# Reading the EIIA Surface: A Mutation-by-Mutation Look at a Minibinder

A flat, greasy protein surface ringed by charge poses an awkward problem for a binder. Hydrophobic side chains must cover the middle, while the polar groups at the edge need partners of the right sign and shape. A side chain that suits one spot may be wrong a single helical turn away.

The target here is the PTS EIIA type-1 domain-containing protein from Coriobacteriales. Domains of this family relay phosphate during bacterial sugar uptake.

Target sequence: MAPLAGSPAAAAYIADPTFAAEIPGPTVAIDPGEADRLPVVAPCGGTVSTVFDTGHAAGITSGSGAEILIHVGVDTVKMEGEGFSKLVSEGQRVAAGDPLLDVDFSAVRRAGYPATTMMIVSNAYDFDVERLDLSAPVEPGKSDVMGLARKG

The binder is a 91-residue helical minibinder.

Starting binder sequence: SAREHRILDRIIEALGPRLVELKKKLQKMKDSEAPAIKKEIRRIIDEFKEFAEELNEEMDRRVSDLLKFLDNNDDPNKIGAKLFVIYAATH

In silico complex, binder last:
Amino acid sequence: MAPLAGSPAAAAYIADPTFAAEIPGPTVAIDPGEADRLPVVAPCGGTVSTVFDTGHAAGITSGSGAEILIHVGVDTVKMEGEGFSKLVSEGQRVAAGDPLLDVDFSAVRRAGYPATTMMIVSNAYDFDVERLDLSAPVEPGKSDVMGLARKG
Amino acid sequence: SAREHRILDRIIEALGPRLVELKKKLQKMKDSEAPAIKKEIRRIIDEFKEFAEELNEEMDRRVSDLLKFLDNNDDPNKIGAKLFVIYAATH
């Protein structure tokens, strides 16, 4: 499931060389465009493995053991939590579509940071990762952006 | 705060490229290389620990958790995922 409503893009278009090169792992980027507030939701069922005090990123361990991190914007940790609200705690069990973060993307843009949001599989060697058709806008609950299958 | 931003900037400048190189090494790691690569990771993360203590309690905790994980784990995919948590925490 898509973790955010917006326009998906290949990682190469991310305005950070490390993320653009997919060093952290296979990545799908989603641009929220001119949206103001949007929820970031769980892309799959699992357990919240990470949610930073600043609320700019959250991570899920799926039932199959995939480590999926959703990072909002680039360098947004420097906003020190402004515009971000955590909706979950580490260790919390979630289902696909459950809200993880509430993000004021207008605040991200006003602060001068890229709002591009990234979904990253950080232990991808254990998985076959398929990036799905990203030619159209996506919405949580209506669109998938990535397929994962544990390697047998 | 301006103090936290300065510490973050020093962390990114000093350790960011090294964390990227470590992630690349983990992706290519052979079993026989695991002790040497883990030693290199620990050395670099020990340097990061000093900055993490200066920055805030959350970062100090996450760095400490990574160090404990390294003592008990050789799986490059799990180590890489934990290392990325630190990278994400600074970006």
């Amino acid at each position: 499931m898509a973790p955010l409503a917006g326009s998906p893009a290949a990682a190469a278009y991310i305005a950070d060389p490390t993320f653009a090169a997919e060093i952290p792992g296979p990545t799908v980027a989603i641009d929220p465009g001119e949206a103001d507030r949007l929820p970031v939701v769980a892309p799959c069922g699992g357990t919240v493995s990470t949610v930073f005090d600043t609320g700019h990123a959250a991570g899920i361990t799926s039932g199959s053991g995939a480590e999926i991190l959703i990072h909002v914007g680039v360098d947004t940790v420097k906003m020190e939590g402004e515009g971000f609200s955590k909706l979950v705690s580490e260790g919390q069990r979630v289902a696909a579509g459950d809200p993880l973060l509430d993000v004021d993307f207008s605040a991200v843009r006003r602060a001068g940071y890229p709002a591009t949001t990234m979904m990253i599989v950080s232990n991808a060697y254990d998985f076959d990762v398929e990036r799905l058709d990203l030619s159209a806008p996506v919405e949580p609950g209506k669109s998938d952006v990535m397929g994962l299958a544990r390697k047998g | 705060s301006a103090r936290e931003h300065r510490i973050l900037d020093r962390i990114i400048e000093a350790l960011g490229p090294r964390l990227v190189e470590l992630k690349k090494k983990l992706q290519k790691m052979k079993d026989s290389e695991a002790p040497a690569i883990k030693k290199e990771i620990r050395r670099i993360i020990d340097e990061f620990k000093e900055f993490a203590e200066e920055l805030n309690e959350e970062m100090d905790r996450r760095v400490s958790d990574l160090l404990k994980f390294l003592d008990n784990n050789d799986d490059p995919n799990k180590i890489g995922a934990k290392l990325f948590v630190i990278y994400a925490a600074t970006h």

On the target, F19, I23, P24, F52 and L69 supply much of the greasy surface. K78, E80, D53 and E90 supply charge around it. The binder meets them mainly with helices 1, 3 and 4. All structures and outcomes below are computed, not measured, so whether any of these designs really binds is unknown. Each round changes the working design, meaning the best-ranked version so far.

## The first turn of helix 1, facing E80

The first round tries E4->I. In the starting design, binder E4 sits near target E80, two negative charges side by side. The predicted effect is neutral, and the starting design stays in place. I4 now rests against E80, and nearby L8 reaches V77. Removing the charge clash is probably helpful, but this side chain seems to add too little else to matter.

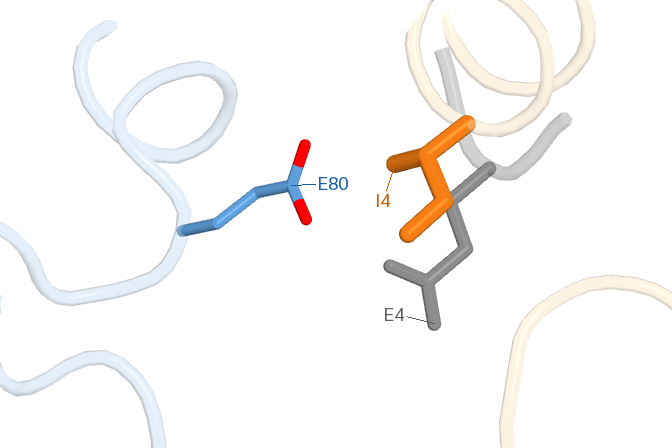
E4->I on binder helix 1, with the old side chain gray, the new one orange and target residue E80 blue. Each close-up shows one of several predicted models, with close polar atoms joined by dashes; the text goes by what most predictions agree on, which may be fewer bonds.

## The start of helix 4, beside S122

Next comes A81->S. Binder A81 lies against target E67 and S122. The swap makes no real difference in silico, so the working design is unchanged. S81 keeps its contact with E67 and hydrogen-bonds to S122, through both that residue's backbone and its side chain. The small polar gain may simply be offset by the cost of taking a hydroxyl out of water.

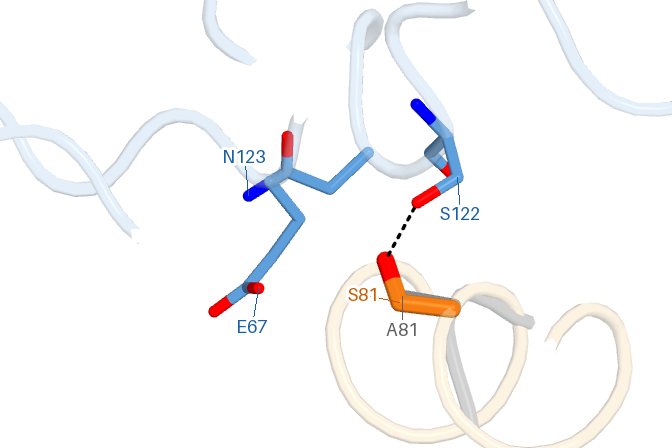
A81->S on binder helix 4, shown with target residues E67, S122 and N123.

One position earlier, G80->Q replaces a glycine that only grazes S122. This variant ranks level with the working design, which is kept. The Q80 side chain hydrogen-bonds to the S122 backbone, but K23 gives up its own bond there and its contact with P24. F84 also trades F19 for I23. The likely reading is an exchange of contacts rather than a net gain.

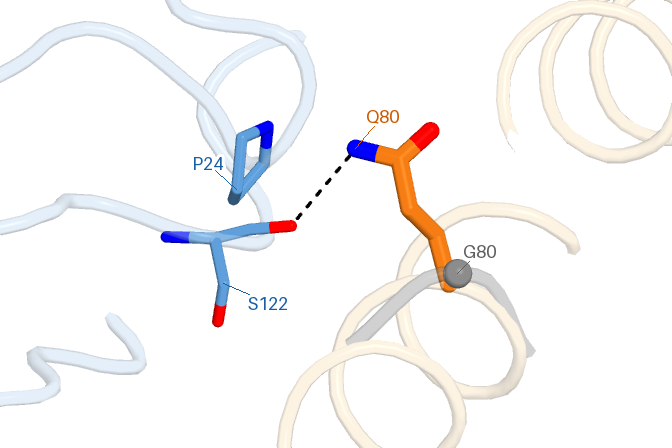
G80->Q on binder helix 4, shown with target residues P24 and S122.

## Position 4 and the charged rim

The next round returns to position 4 with E4->F, again replacing the glutamate that faces E80. This one comes out ahead in the prediction and becomes the working design. F4 covers both V77 and E80, although K23 loses its hydrogen bond to the S122 backbone. Isoleucine also removed the like charge without benefit, so the aromatic ring's wider contact is the likelier reason.

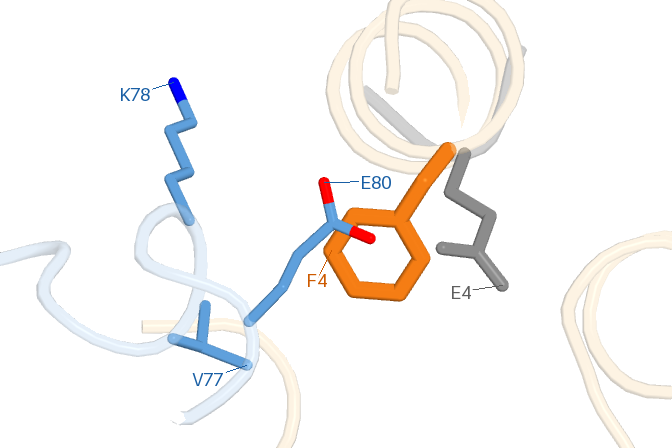
E4->F on binder helix 1, shown with target residues V77, K78 and E80.

Four mutations then arrive together: S1->E/D9->S/K24->E/R62->K. The backbone of S1 hydrogen-bonds to E80, D9 forms a salt bridge with K78, and K24 lies against I23. R62 contacts F52, pairs with E90 and hydrogen-bonds to the V51 backbone. The set is predicted to destabilize the complex severely, and the F4 design stays. The model finds no trustworthy placement for the variant. New acid near E80 and the loss of D9's charge opposite K78 are plausible causes, but the round cannot divide the blame.

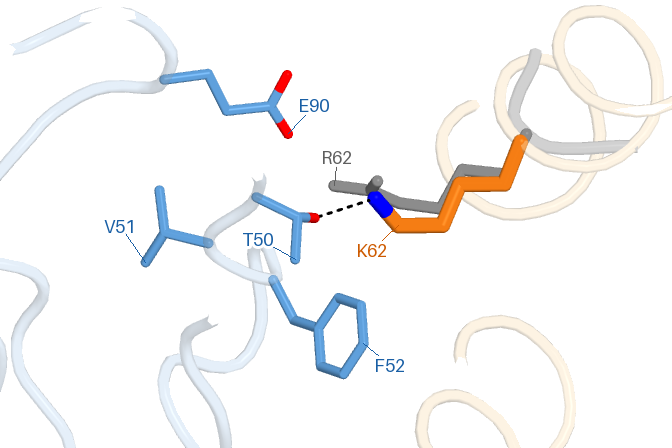
R62->K on binder helix 3, shown with target residues T50, V51, F52 and E90.

## Across the hydrophobic patch

Another combination follows: F4->Y/Q27->M/R61->S/A88->D. F4 covers V77 and E80, the Q27 side chain hydrogen-bonds to the I23 backbone, and R61 only brushes E90. A88 sits against F52 and L69, with its backbone bonded to H56. The variant ranks worse, so the working design is unchanged. Y4 gains a hydrogen bond to the V77 backbone but loses its packing there, while M27 and S61 have no lasting contact. D88 remains among F52, L69 and H71, where a charged group is probably costly, though its share of the loss is unknown.

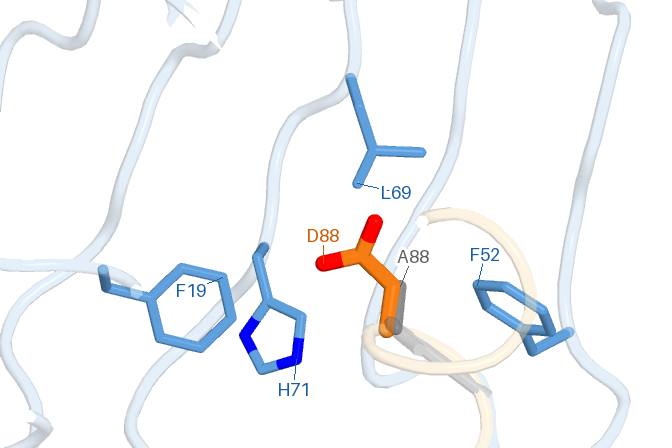
A88->D on binder helix 4, shown with target residues F19, F52, L69 and H71.

The next set is K23->F/E58->D/Y87->F/A89->K. The K23 side chain hydrogen-bonds to the backbone of I23 and P24 and lies against both. E58 touches F52 and D53 and hydrogen-bonds to the D53 backbone, despite the nearby like charge. Y87 contacts T18 and F19 and hydrogen-bonds to T18, while A89 meets F52. The combination underperforms in silico by a wide margin and is not carried forward. F23 keeps only I23, D58 keeps only D53, F87 keeps only T18, and K89 still meets F52. Lost hydrogen bonds at 23, 58 and 87 are a likely shared cause, with no single culprit identified.

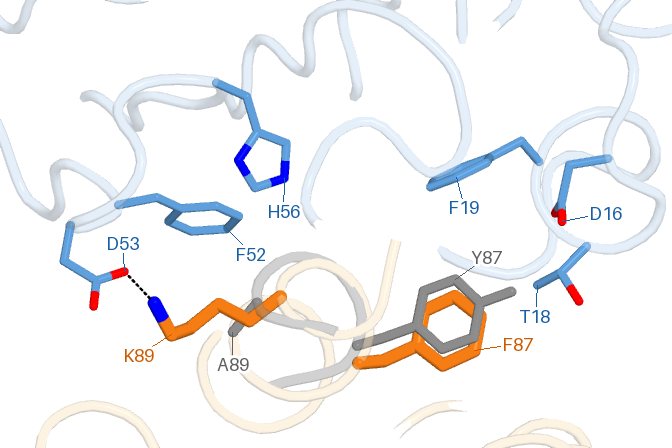
Y87->F/A89->K on binder helix 4, shown with target residues D16, T18, F19, F52, D53 and H56.

K68->E reverses a charge on helix 3 at a position with no steady contact to the target. The predicted ranking hardly moves, and the working design stays. E68 makes no steady contact either, so distance from the interface probably explains the indifference.

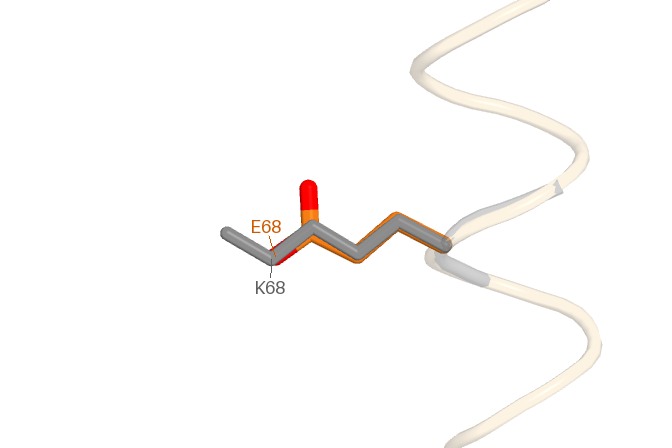
K68->E on binder helix 3, with no target residue close enough to be drawn.

E58->L tests one of the earlier positions alone, replacing the glutamate that touches F52 and D53 and bonds to the D53 backbone. The predicted effect is strongly negative, and E58 remains. No reliable pose emerges. Leucine removes the like charge but cannot form the side-chain hydrogen bond, which suggests that the bond matters more than the repulsion.

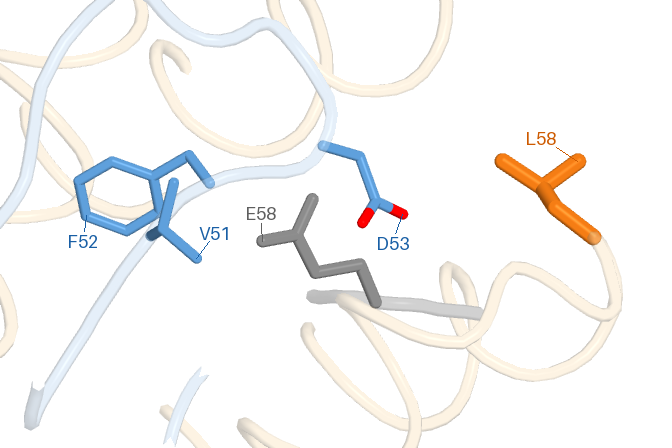
E58->L on binder helix 3, laid onto the earlier design's pose, with target residues V51, F52 and D53.

The following round combines H5->N/V20->F/M59->Y/Y87->F. The H5 side chain touches K78 and hydrogen-bonds to its backbone. V20 lies against T18 and I23, M59 has no steady contact, and Y87 meets T18 and F19. This set outperforms the working design in silico by a large margin and replaces it. N5 still touches K78 but without the hydrogen bond, F20 covers I23, Y59 newly reaches F52, and F87 merely skims T18. Extra aromatic surface at 20 and 59 may drive the gain, but neither mutation is tested alone.

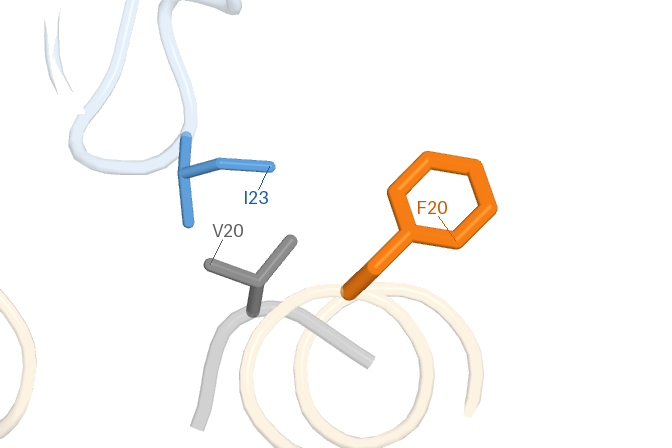
V20->F on binder helix 1, with the old binder laid onto the new pose and target residue I23 shown.

## The N-terminal edge and its neighbors

Position 4 now receives a larger aromatic, F4->W, in place of the phenylalanine resting on V77 and E80. The variant falls far behind in the prediction, so F4 is kept. W4 still meets E80 but loses V77, and its extra bulk is a plausible reason.

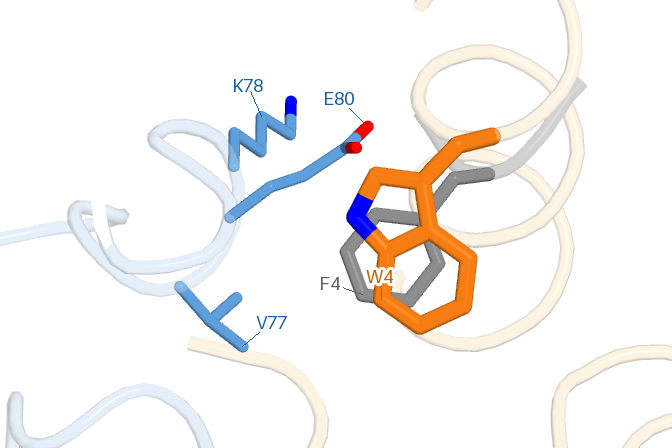
F4->W on binder helix 1, shown with target residues V77, K78 and E80.

S1->F/L19->E/K30->R/H91->Y spreads four mutations more widely. The S1 backbone bonds to E80, L19 touches I23, and K30 has only slight contact with Y125. H91 lies against F19, and its backbone pairs with the backbone of D75, T76 and V77. The set ranks far worse and is dropped, with no dependable pose. Putting a charge at 19, beside greasy I23, is a likely problem, but the mutations are not separated.

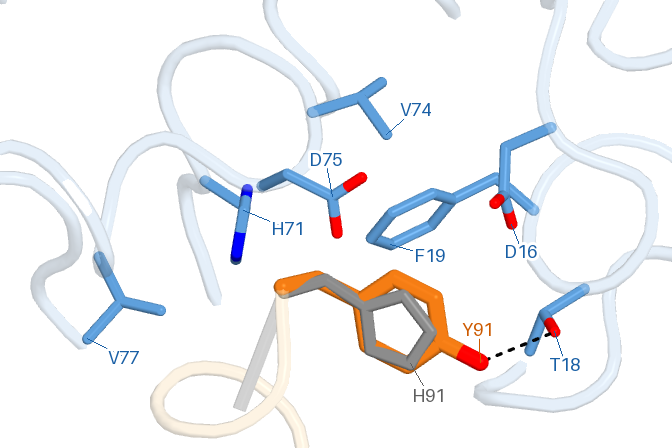
H91->Y at the binder's C-terminal end, shown with target residues D16, T18, F19, H71, V74, D75 and V77.

F4->H keeps a ring at position 4 but makes it smaller and more polar. It is predicted to destabilize the complex strongly, and the working design again keeps F4. The model cannot place the variant reliably. A polar ring is probably a poor substitute for the greasy one against V77.

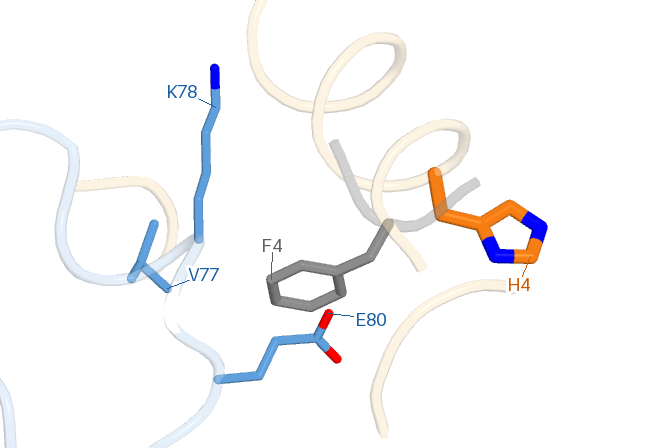
F4->H on binder helix 1, laid onto the earlier design's pose, with target residues V77, K78 and E80.

K23->R keeps the positive charge on helix 1. The K23 side chain hydrogen-bonds to the backbone of E22 and I23. Even this conservative swap ranks far behind, and lysine stays. R23 lies against I23 without those bonds, while F84 loses I23 and V85 loses L69. The larger arginine head probably does not suit the space that lysine uses.

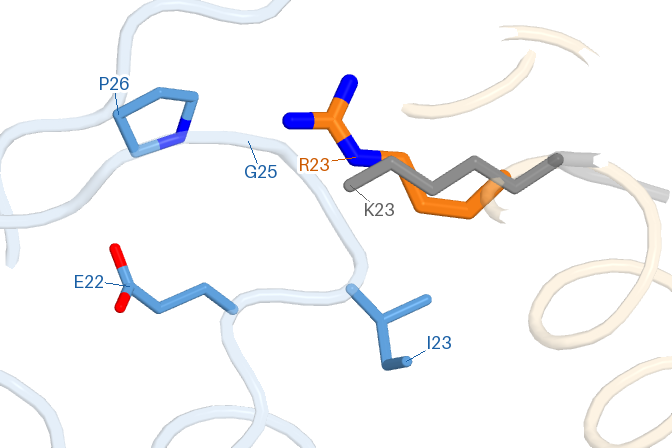
K23->R on binder helix 1, shown with target residues E22, I23, G25 and P26.

F4->L asks whether a greasy side chain without a ring can cover V77 and E80. The predicted effect is heavily negative, and F4 remains. No convincing pose is found. Leucine is hydrophobic, so the missing aromatic surface is the likelier shortfall.

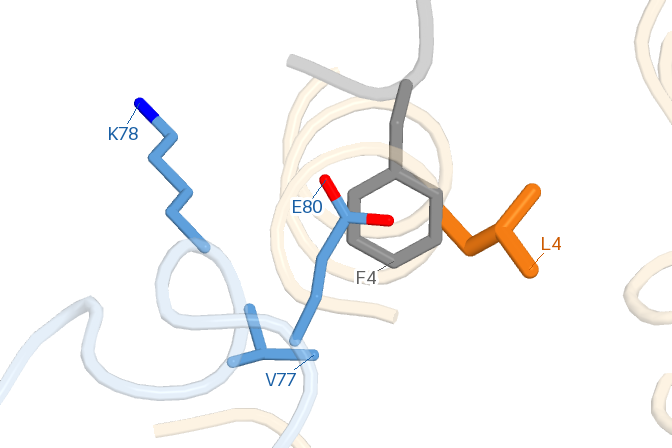
F4->L on binder helix 1, laid onto the earlier design's pose, with target residues V77, K78 and E80.

S1->R places a positive charge near E80, where the S1 backbone forms a hydrogen bond. Despite the opposite charges, it comes out far behind in the prediction, and S1 is retained. R1 has only marginal contact with E80, and the backbone bond is gone. That loss may contribute, but the contacts do not fully explain so large a drop.

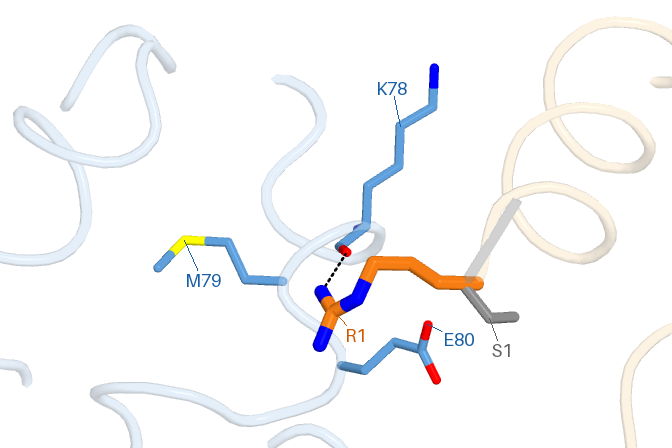
S1->R at the binder's N-terminus, shown with target residues K78, M79 and E80.

D9->S removes the acid that forms a salt bridge with K78. The variant ranks far below the working design, which keeps D9. Its pose is not reliable. Serine is neutral and cannot replace the salt bridge, the most likely reason for the loss.

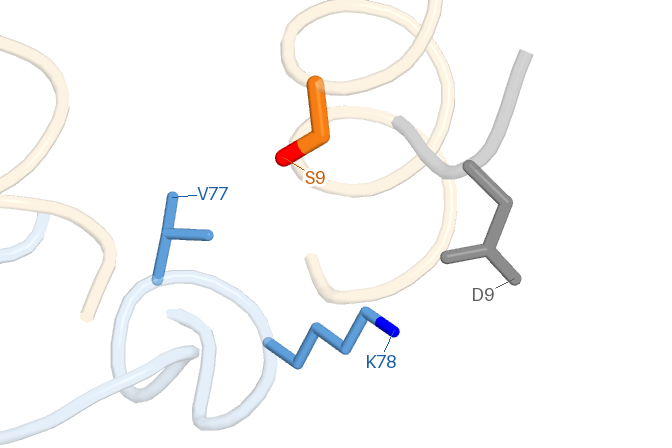
D9->S on binder helix 1, laid onto the earlier design's pose, with target residues V77 and K78.

## Helix 4 at Y125

N77->L changes a residue that touches Y125 and hydrogen-bonds to D126. It is predicted to stabilize the complex, and it joins the working design. L77 keeps Y125 but gives up D126, while A81 now reaches Y125 as well. Greasy contact with the aromatic ring probably outweighs the lost polar bond.

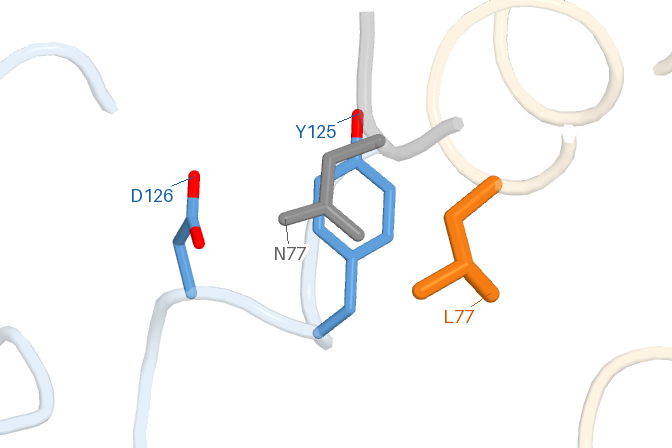
N77->L on binder helix 4, shown with target residues Y125 and D126.

This is the best design overall, and it ranks far better than the start in the prediction. It carries E4->F, H5->N, V20->F, M59->Y, N77->L and Y87->F.

Final binder sequence: SARFNRILDRIIEALGPRLFELKKKLQKMKDSEAPAIKKEIRRIIDEFKEFAEELNEEYDRRVSDLLKFLDNNDDPLKIGAKLFVIFAATH

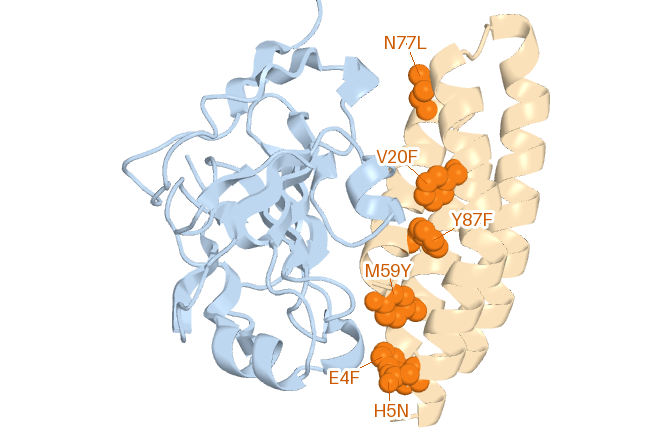
The final complex, with the target pale blue, the binder pale orange and the side chains that differ from the start shown as orange spheres.

## What this target wants from a binder

The predictions favor phenylalanine at binder position 4, against V77 and E80. Isoleucine brought no gain in the starting design, and tryptophan, histidine and leucine all fell far behind later. Nearby, they favor an acid at 9 to pair with K78, and serine at 1, whose backbone bonds to E80.

At 23, lysine is favored for its side-chain bonds to the target backbone around I23. Arginine fails there alone, and phenylalanine fails within a set. At 58, glutamate is favored for its bond to the D53 backbone. Leucine fails alone, and the shorter aspartate sits in a losing combination. R62 bridges V51, F52 and E90 in the final model, but its replacement was tested only in company.

Over the greasy patch, aromatics at 20 and 59 look promising, though their gain came as part of a set. Y87->F appears in both a losing and a winning set, so its own effect is open. At 77, leucine is favored against Y125.

The predictions advise against losing D9's charge or the side-chain bonds of K23 and E58. Acids at 19 and 88, beside hydrophobic target residues, are suspect but unproven. Positions 68, 80 and 81 tolerated the single changes tried, so they offer freedom more than predicted affinity.